# Fitting a nanobody to the helical surface of a DUF721 protein

A helical surface poses a particular chemical problem. Most of its backbone groups are already paired within the helices, so a binder must fit among side chains that mix hydrocarbon with charge, and any polar group it strips of water needs a new partner. The target here was such a surface on a DUF721 domain-containing protein from Flavobacteriales, and the binder was a nanobody (VHH).

Target sequence: MGKRDSNMSSLEDSIKRLLKAYKLSDKMIEIDVVKAWPEVMGPLIASKTEEVFLKDSVLLVRLNSSALRQELSYGKPQIIKNMNLYLGHNHIKDVILK

Starting nanobody: QVQLVETGGGSVQAGDSLTLSCAASERSAFDYAIGWYRQVPGKEREPVAALNVVLGVTNYADSVEGRFTISRDNAKNTMYLRMSSLKPEDTAVYYCAAQQLLGGGSLYYYWGQGTQVTVSS

The predicted pose of the binder on its target:
């Protein structure tokens, strides 16, 4: 809850906008990473994926197939490489498959 | 320009087997990901089988798992879909596809022209 009231409030608003821009940038990176998963891994793996998110440069993926999770676990370094290649930046440092 | 050509389609009876082939004009077409899709008239094209070449992982649609096998012969620059225990529901036009991953968000898809598979009761 807040509104603009004065020049001192204007400086406070400017600081809040800068912080929001940093949070929005982090959120946009997560959105890009989440969107990249089905593109990089393909529609069949995507259809077996229940949840994808990025936290502290760790890509967390929940799969509805234990066999697929096991197969992908052997390829984590390559998944990281392919995802970062698609993204154009090294946003992902590790992958956790659940 | 990658070109993909499907062969091996035809009419068979339920329970029969059929193998589709997909030849690529360039070896690099099959370096990242390859797959088979099918389309029934009036419906969207759906994925059937995929091989992530780099990861060495195969995946199948639930409706064909255990009956279909995707494979690749690098020496012939060809991928295959071996279909067994065919059902009338498998009747469709089958397309092979290849995907190339380039950096910076660039994915390129290549499609064949399709081959008809018809399965009679």

All structures, and all verdicts on whether binding rose, fell or held, were computed rather than measured. Residues are numbered sequentially along each chain, not by an antibody scheme.

In the starting model, the binder's CDR1 reached the backbone of target Val40, CDR2 lay against target Leu44, Gly75, Gln78 and Ile79, and CDR3 met target Glu39, Asn82, Leu85 and Tyr86. This design was the first lead. A script chose the swaps, and each variant was built on and compared with the current lead, the best design so far.

## 1. p.Gly104Tyr

When p.Gly104Tyr was introduced into the current lead, predicted binding was left essentially unchanged. Gly104, in the binder's CDR3, had formed a backbone-to-backbone hydrogen bond with target Leu85. Tyrosine kept that bond, which needs no particular side chain, and also rested against target Gly88. The added contact brought no evident benefit, and the swap was not kept.

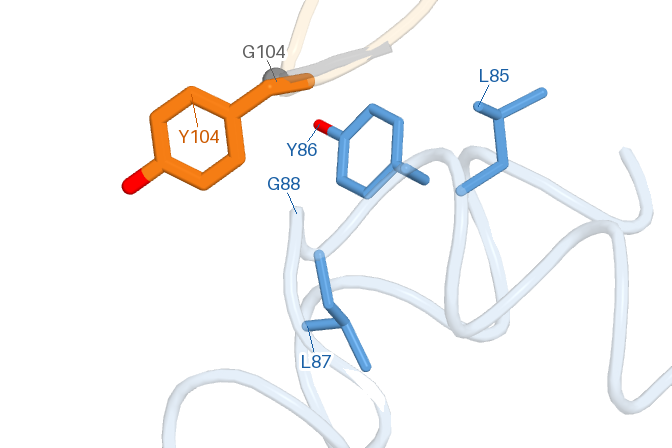
The p.Gly104Tyr swap, with the old side chain in gray, the new one in orange and target Leu85, Tyr86, Leu87 and Gly88 in blue. In every panel, a dashed line is a polar contact in that particular model; the text counts only contacts that most of the models share.

## 2. p.Val57Leu + p.Ser106Tyr + p.Leu107Pro

The combination p.Val57Leu + p.Ser106Tyr + p.Leu107Pro was expected to weaken binding greatly. In the binder, Val57 of CDR2 had only grazed target Leu68, Glu71 and Leu72. In CDR3, Ser106 had brushed target Tyr86, while Leu107 had packed against target Glu39 and Tyr86. The variant could not be placed reliably on the target and was discarded. Proline restricts the backbone and may have distorted CDR3, but its effect was not isolated.

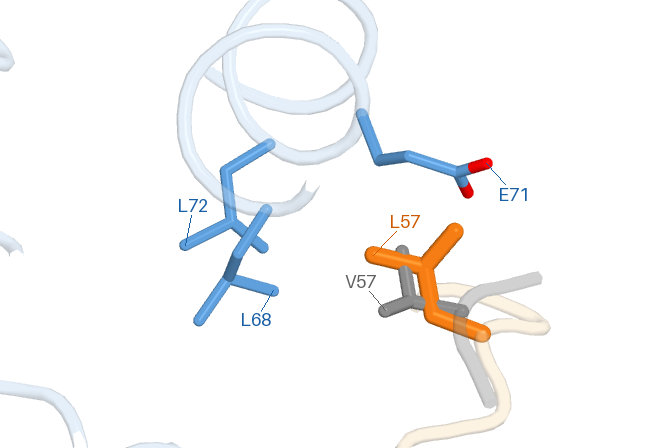
The p.Val57Leu swap beside target Leu68, Glu71 and Leu72.

## 3. p.Leu101Val + p.Leu107Met + p.Tyr109Trp

For p.Leu101Val + p.Leu107Met + p.Tyr109Trp, the predicted consequence was much weaker binding. All three sat in the binder's CDR3, where Leu101 had lain against target Asn82, Leu85 and Tyr86, Leu107 against target Glu39 and Tyr86, and Tyr109 at the fringe of that glutamate. No trustworthy complex emerged to show new contacts. Reshaping both leucines around the target's tyrosine while adding a bulky indole may have spoiled the fit. The lead stood.

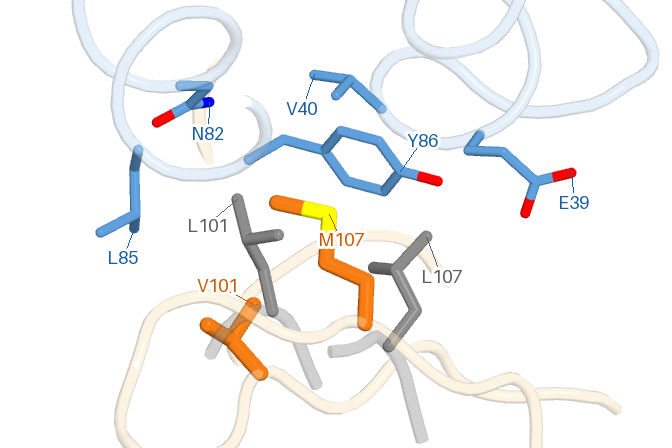
The p.Leu107Met and p.Leu101Val swaps with target Glu39, Val40, Asn82, Leu85 and Tyr86.

## 4. p.Gly105Met

The p.Gly105Met variant was predicted to bind about as strongly as the current lead. Binder Gly105, in CDR3, had shared a main-chain hydrogen bond with target Tyr86. Methionine preserved it, added further backbone bonding to that residue and packed against target Asp32, Tyr86 and Leu87. Binder Gly104 also gained a bond to the target's Tyr86 backbone. There was apparently room for a long side chain but no reward for it, and glycine stayed.

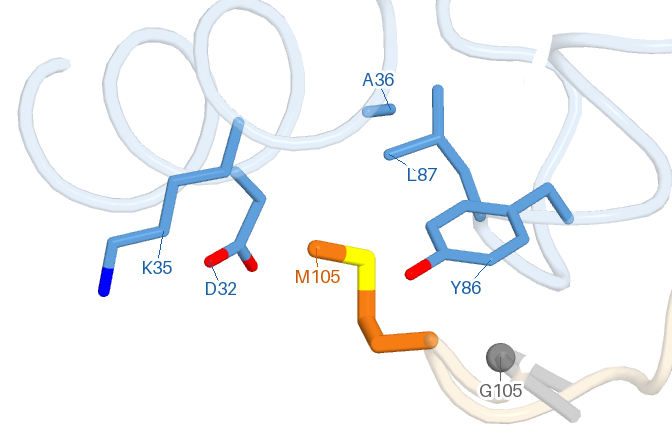
The p.Gly105Met swap among target Asp32, Lys35, Ala36, Tyr86 and Leu87.

## 5. p.Thr58Arg

Once p.Thr58Arg was introduced, the modelled interaction persisted at about the same strength. Threonine at this CDR2 position of the binder had scarcely reached target Glu71, and arginine did no more. Although the charges were complementary, no salt bridge formed. The swap was not carried forward.

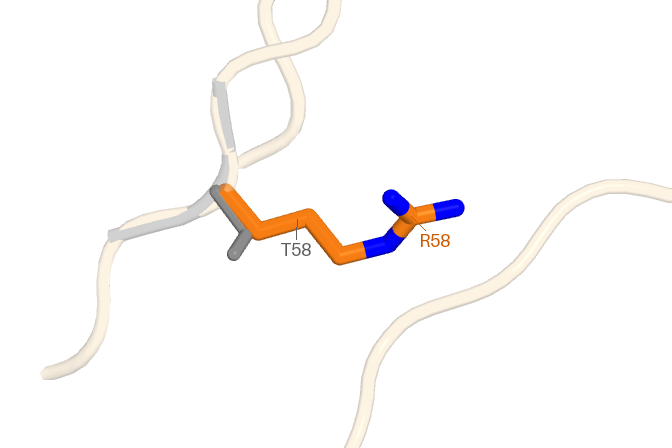
The p.Thr58Arg swap, with no target residue near enough to be drawn.

## 6. p.Tyr32Ser + p.Gly105Leu + p.Leu107Pro

When p.Tyr32Ser + p.Gly105Leu + p.Leu107Pro was introduced, predicted binding was severely weakened. Binder Tyr32, in CDR1, had hydrogen-bonded to the backbone of target Val40, while binder Gly105 and Leu107 had both engaged target Tyr86. The variant had no dependable bound structure and was dropped. Serine may have been too short to replace tyrosine, and Pro107 had now appeared in two large losses, but neither swap was tested alone.

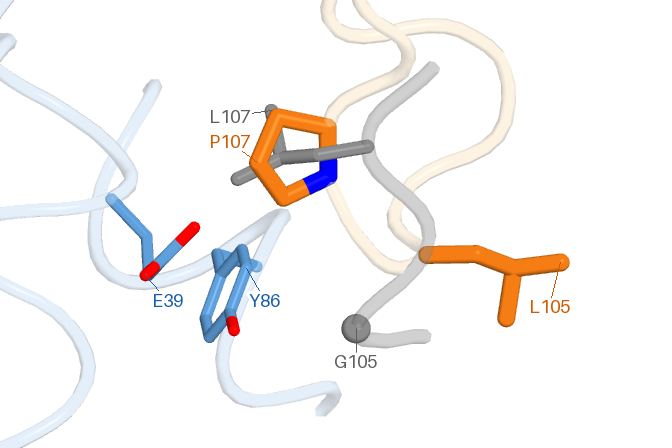
The p.Leu107Pro and p.Gly105Leu swaps near target Glu39 and Tyr86.

## 7. p.Gly104Ser + p.Gly105Arg + p.Leu107Tyr

The set p.Gly104Ser + p.Gly105Arg + p.Leu107Tyr was expected to weaken binding. In the binder's CDR3, Ser104 and Arg105 retained the backbone bonds to target Leu85 and Tyr86, and the arginine added packing on that tyrosine and a salt bridge to target Asp32. Binder Tyr107 packed where leucine had and hydrogen-bonded to target Glu39. Elsewhere, binder Tyr60 lost its backbone bond to target Lys48.

These contacts did not readily explain the decline, although new polar pairs often fail to repay the cost of shedding water. The lead was unchanged.

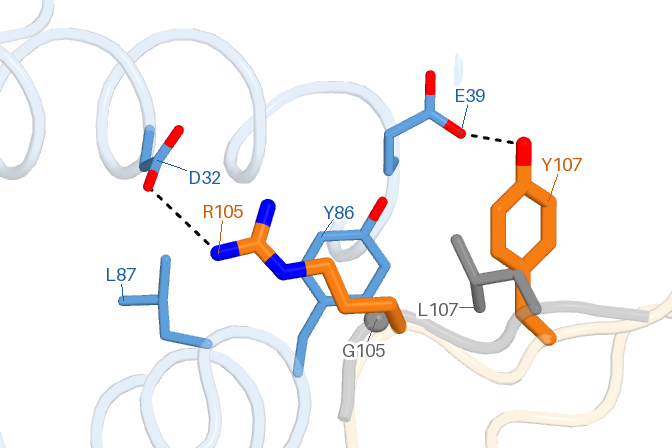
The p.Leu107Tyr and p.Gly105Arg swaps with target Asp32, Glu39, Tyr86 and Leu87.

## 8. p.Ala33Arg

For p.Ala33Arg, the computed consequence was improved binding. Alanine at this CDR1 position had made no lasting contact, whereas the longer arginine reached target Gly42, where the lack of a side chain allows close approach to the backbone. Target Lys48 also changed partners, trading the backbone of binder Tyr60 for a salt bridge with Asp62 in the binder's framework. The gain belonged to this swap, whether it arose directly or through that rearrangement. The variant became the current lead.

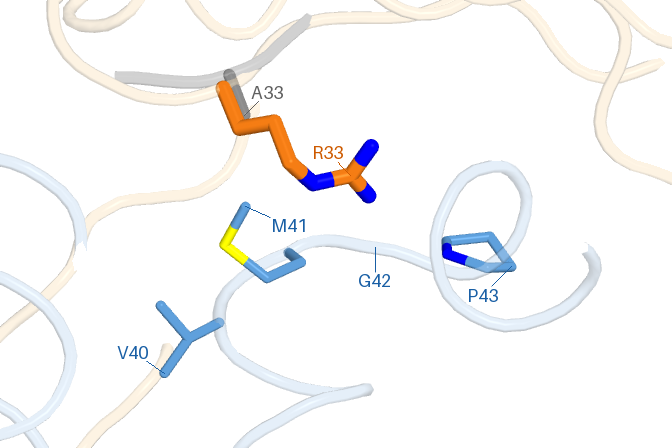
The p.Ala33Arg swap beside target Val40, Met41, Gly42 and Pro43.

## 9. p.Leu55Met + p.Asn59Asp + p.Gly105Leu

The p.Leu55Met + p.Asn59Asp + p.Gly105Leu variant was predicted to bind far less strongly. In CDR2, binder Met55 kept leucine's contacts with target Gly75, Gln78 and Ile79 and added Leu72. Binder Asp59 stayed on target Leu44, left Ile45 and paired with Lys48, which lost its bridge to binder Asp62. In CDR3, Leu105 behaved much as Met105 had, and the backbone bond of binder Gly104 moved from target Leu85 to Tyr86.

A carboxylate beside the target's nonpolar Leu44 and Ile45 may have been costly, but the contacts did not account for so large a loss. None of the swaps was kept.

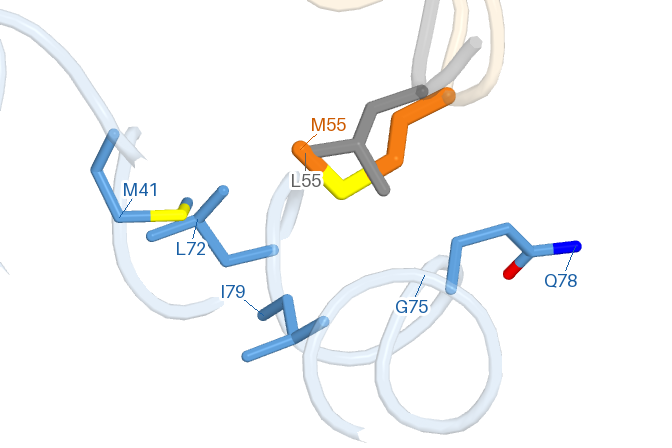
The p.Leu55Met swap among target Met41, Leu72, Gly75, Gln78 and Ile79.

## 10. p.Arg33Leu + p.Val57Leu + p.Asn59Val

Once p.Arg33Leu + p.Val57Leu + p.Asn59Val was introduced, the modelled interaction strengthened. Binder Leu33 only skimmed target Val40, Met41 and Gly42, giving up arginine's closer fit. However, binder Leu57 covered target Leu68, Glu71 and Leu72, where valine had packed only on Glu71. Binder Val59 retained asparagine's contacts with target Leu44 and Ile45 and extended to Lys48.

Better matching of hydrocarbon surfaces along CDR2 was a plausible cause, though no single swap could be credited. All three passed into the new lead.

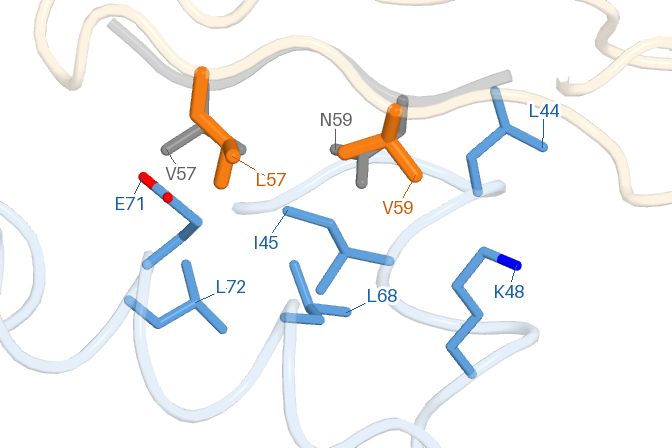
The p.Asn59Val and p.Val57Leu swaps with target Leu44, Ile45, Lys48, Leu68, Glu71 and Leu72.

## 11. p.Leu33Arg + p.Asn52Phe + p.Val54Asp

When p.Leu33Arg + p.Asn52Phe + p.Val54Asp was introduced into the current lead, predicted binding improved. The binder's restored Arg33 now hydrogen-bonded to the backbone of target Glu39 and Val40, near a helix end where carbonyls tend to be available. In CDR2, Phe52 settled against target Met41 and Ile45, whereas asparagine had lacked a steady partner. Binder Asp54 kept valine's contact with target Gln78 and gained a hydrogen bond to target Asn82.

Each pairing made chemical sense: donor with carbonyl, ring with nonpolar side chains, and carboxylate with amide. Their shares of the gain were unresolved, and they were carried forward together.

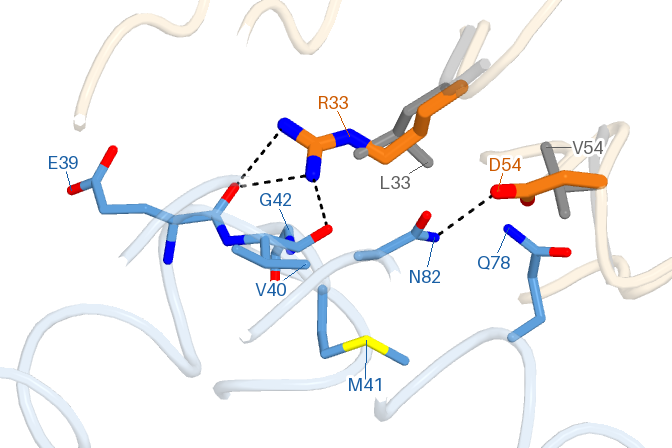
The p.Leu33Arg and p.Val54Asp swaps with target Glu39, Val40, Met41, Gly42, Gln78 and Asn82.

## 12. p.Phe52Asp

The p.Phe52Asp swap was expected to weaken binding. The binder's ring had covered target Met41 and Ile45, but aspartate found no stable contact. Binder Arg33 gained packing on target Met41 while losing its bond to Glu39, and binder Leu55 came away from target Ile79. A short, charged side chain seemed to suit this nonpolar patch poorly and to unsettle its neighbours. Phe52 was retained.

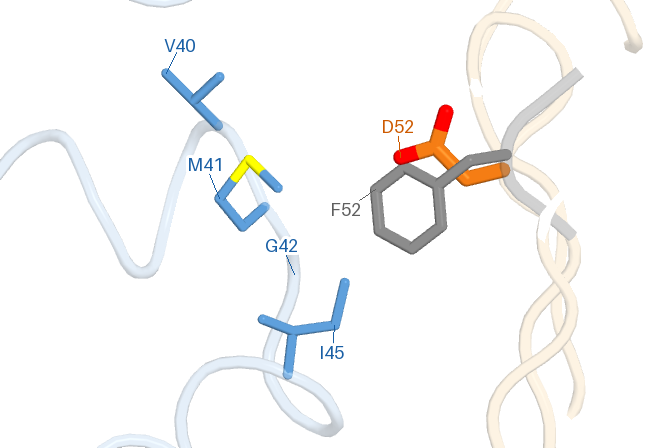
The p.Phe52Asp swap near target Val40, Met41, Gly42 and Ile45.

## 13. p.Tyr32Arg + p.Leu57Gln + p.Gly105Asp

For p.Tyr32Arg + p.Leu57Gln + p.Gly105Asp, the predicted consequence was a large loss of binding. Binder Tyr32 and Gly105 had bonded to the backbones of target Val40 and Tyr86 respectively, and binder Leu57 had rested on target Glu71 and Leu72. The variant's placement was too uncertain to interpret. Replacing the CDR1 ring or making the CDR2 contact polar could have contributed. The lead stood.

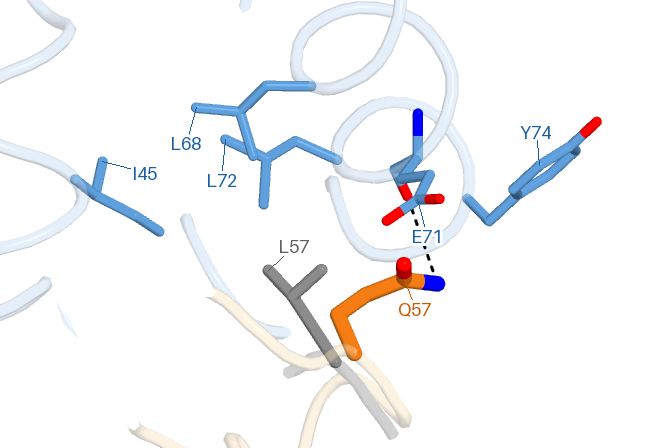
The p.Leu57Gln swap among target Ile45, Leu68, Glu71, Leu72 and Tyr74.

## 14. p.Leu55Gln + p.Thr58Leu + p.Leu101Tyr

The p.Leu55Gln + p.Thr58Leu + p.Leu101Tyr variant was predicted to bind much less strongly. Binder Leu55 had fitted against target Gly75, Gln78 and Ile79, and binder Leu101 against target Asn82, Leu85 and Tyr86, while binder Thr58 had no regular partner. No convincing bound arrangement was found, so the variant was set aside. Making one packing leucine polar and the other bulkier was a reasonable but unproven explanation.

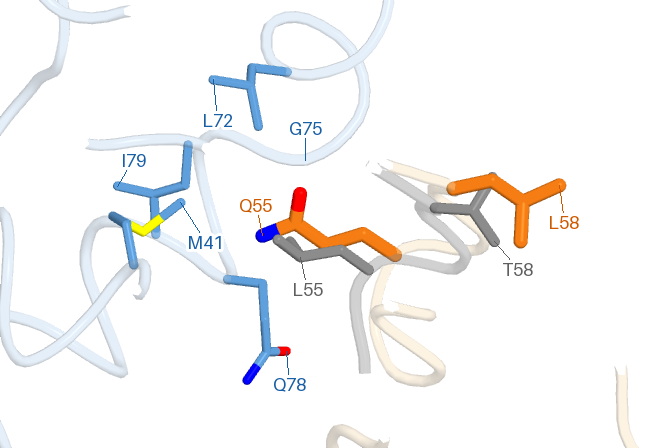
The p.Leu55Gln and p.Thr58Leu swaps with target Met41, Leu72, Gly75, Gln78 and Ile79.

## 15. p.Arg33Ile + p.Phe52Asn + p.Val59Asn

Once p.Arg33Ile + p.Phe52Asn + p.Val59Asn was introduced, the computed interaction held roughly steady. Binder Ile33 exchanged arginine's hydrogen bonds for packing on target Met41, while binder Asn52 exchanged the ring's packing for a hydrogen bond to that methionine's backbone. Binder Asn59 kept target Leu44, lost Ile45 and hydrogen-bonded to Lys48, whose bridge to binder Asp62 disappeared.

Binder positions 33 and 52 appeared to have traded polar and nonpolar roles, suggesting more than one way to cover this patch. With no gain, the lead remained.

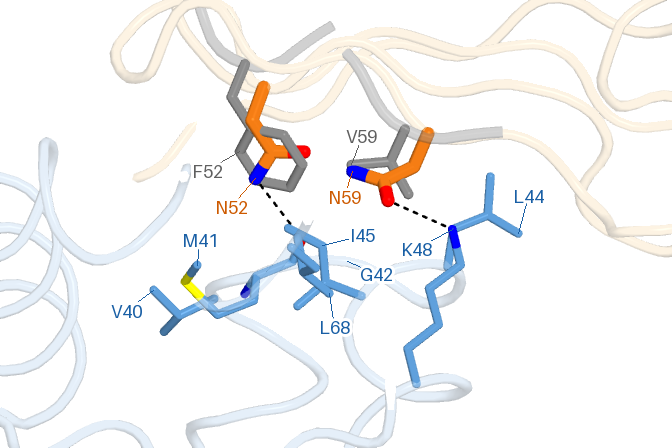
The p.Val59Asn and p.Phe52Asn swaps with target residues including Met41, Leu44, Ile45 and Lys48.

## 16. p.Leu101Ile + p.Leu107Gln + p.Tyr109Leu

The set p.Leu101Ile + p.Leu107Gln + p.Tyr109Leu was expected to leave binding about as it was. In the binder's CDR3, Ile101 and Gln107 preserved the packing of the leucines, the glutamine added a hydrogen bond to target Glu39, and position 109 stayed disengaged. Binder Tyr32 and Gly104 lost their bonds to target Val40 and Leu85. Perhaps in compensation, binder Tyr32 now lay against target Asn82, and binder Arg33 against target Met41 and Gly42. The swaps were not adopted.

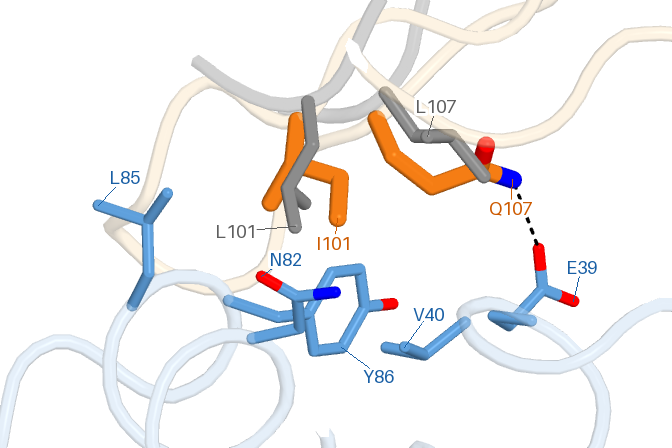
The p.Leu101Ile and p.Leu107Gln swaps with target Glu39, Val40, Asn82, Leu85 and Tyr86.

## 17. p.Gly105Asp

For p.Gly105Asp, the prediction was that binding held. Aspartate kept the main-chain bond that the binder's glycine had made to target Tyr86, as expected for a contact that does not use the side chain. This suggested that the same swap had not by itself caused the loss in variant 13. The lead kept its glycine.

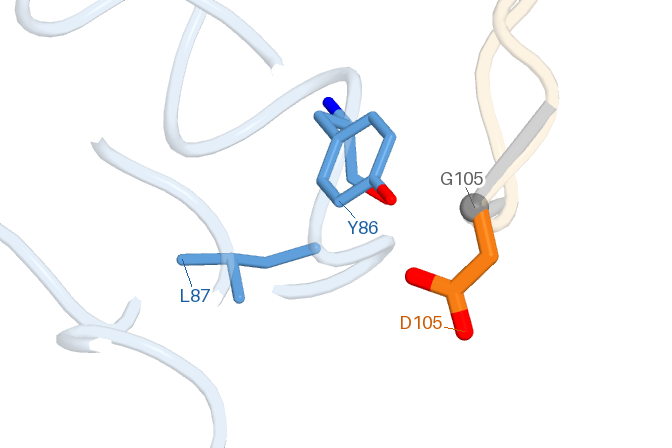
The p.Gly105Asp swap beside target Tyr86 and Leu87.

## The resulting design

The best design overall was variant 11, which differed from the start by p.Ala33Arg + p.Asn52Phe + p.Val54Asp + p.Val57Leu + p.Asn59Val. Its predicted binding was far better than that of the starting nanobody, and its interface was modelled with confidence.

Final sequence: QVQLVETGGGSVQAGDSLTLSCAASERSAFDYRIGWYRQVPGKEREPVAALFVDLGLTVYADSVEGRFTISRDNAKNTMYLRMSSLKPEDTAVYYCAAQQLLGGGSLYYYWGQGTQVTVSS

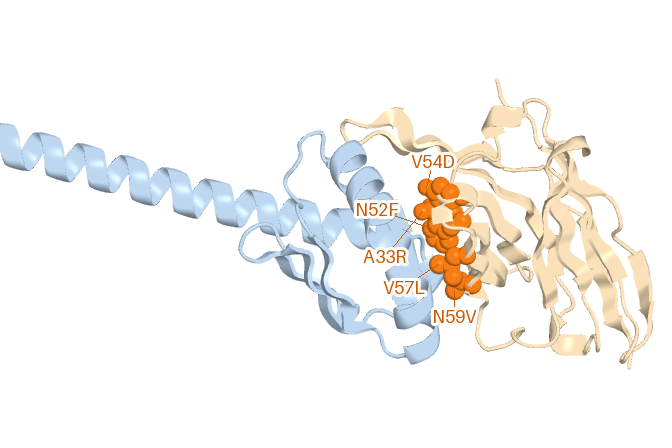
The whole final complex, with the target in pale blue, the binder in pale orange and the side chains that differ from the start as orange spheres.

## What this target wants from a binder

The predictions favored a largely nonpolar CDR2, with Phe52 on target Met41 and Ile45, Leu55 on target Gly75, Gln78 and Ile79, Leu57 on target Glu71 and Leu72, and Val59 on target Leu44, Ile45 and Lys48. Around it, the binder's polar groups had definite partners: Tyr32 and Arg33 at the target backbone around Val40, Asp54 at target Asn82, and Asp62 at target Lys48. Only Arg33 produced a predicted gain as a lone swap, and Ile33 with Asn52 and Asn59 offered a comparable alternative.

In CDR3, the models favored medium-sized side chains at binder positions 101 and 107 around target Tyr86, either the two leucines or isoleucine with glutamine. Binder positions 104 and 105 worked through their backbones, and glycine sufficed at both.

The clearest thing to avoid was aspartate at binder position 52. The predictions also disfavored combinations containing Pro107, Tyr107 or Asp59, replacing Tyr32 or Leu55, or placing valine or tyrosine at position 101 of the binder, although none of those swaps was isolated. Extra contacts alone, even salt bridges, did not ensure stronger predicted binding.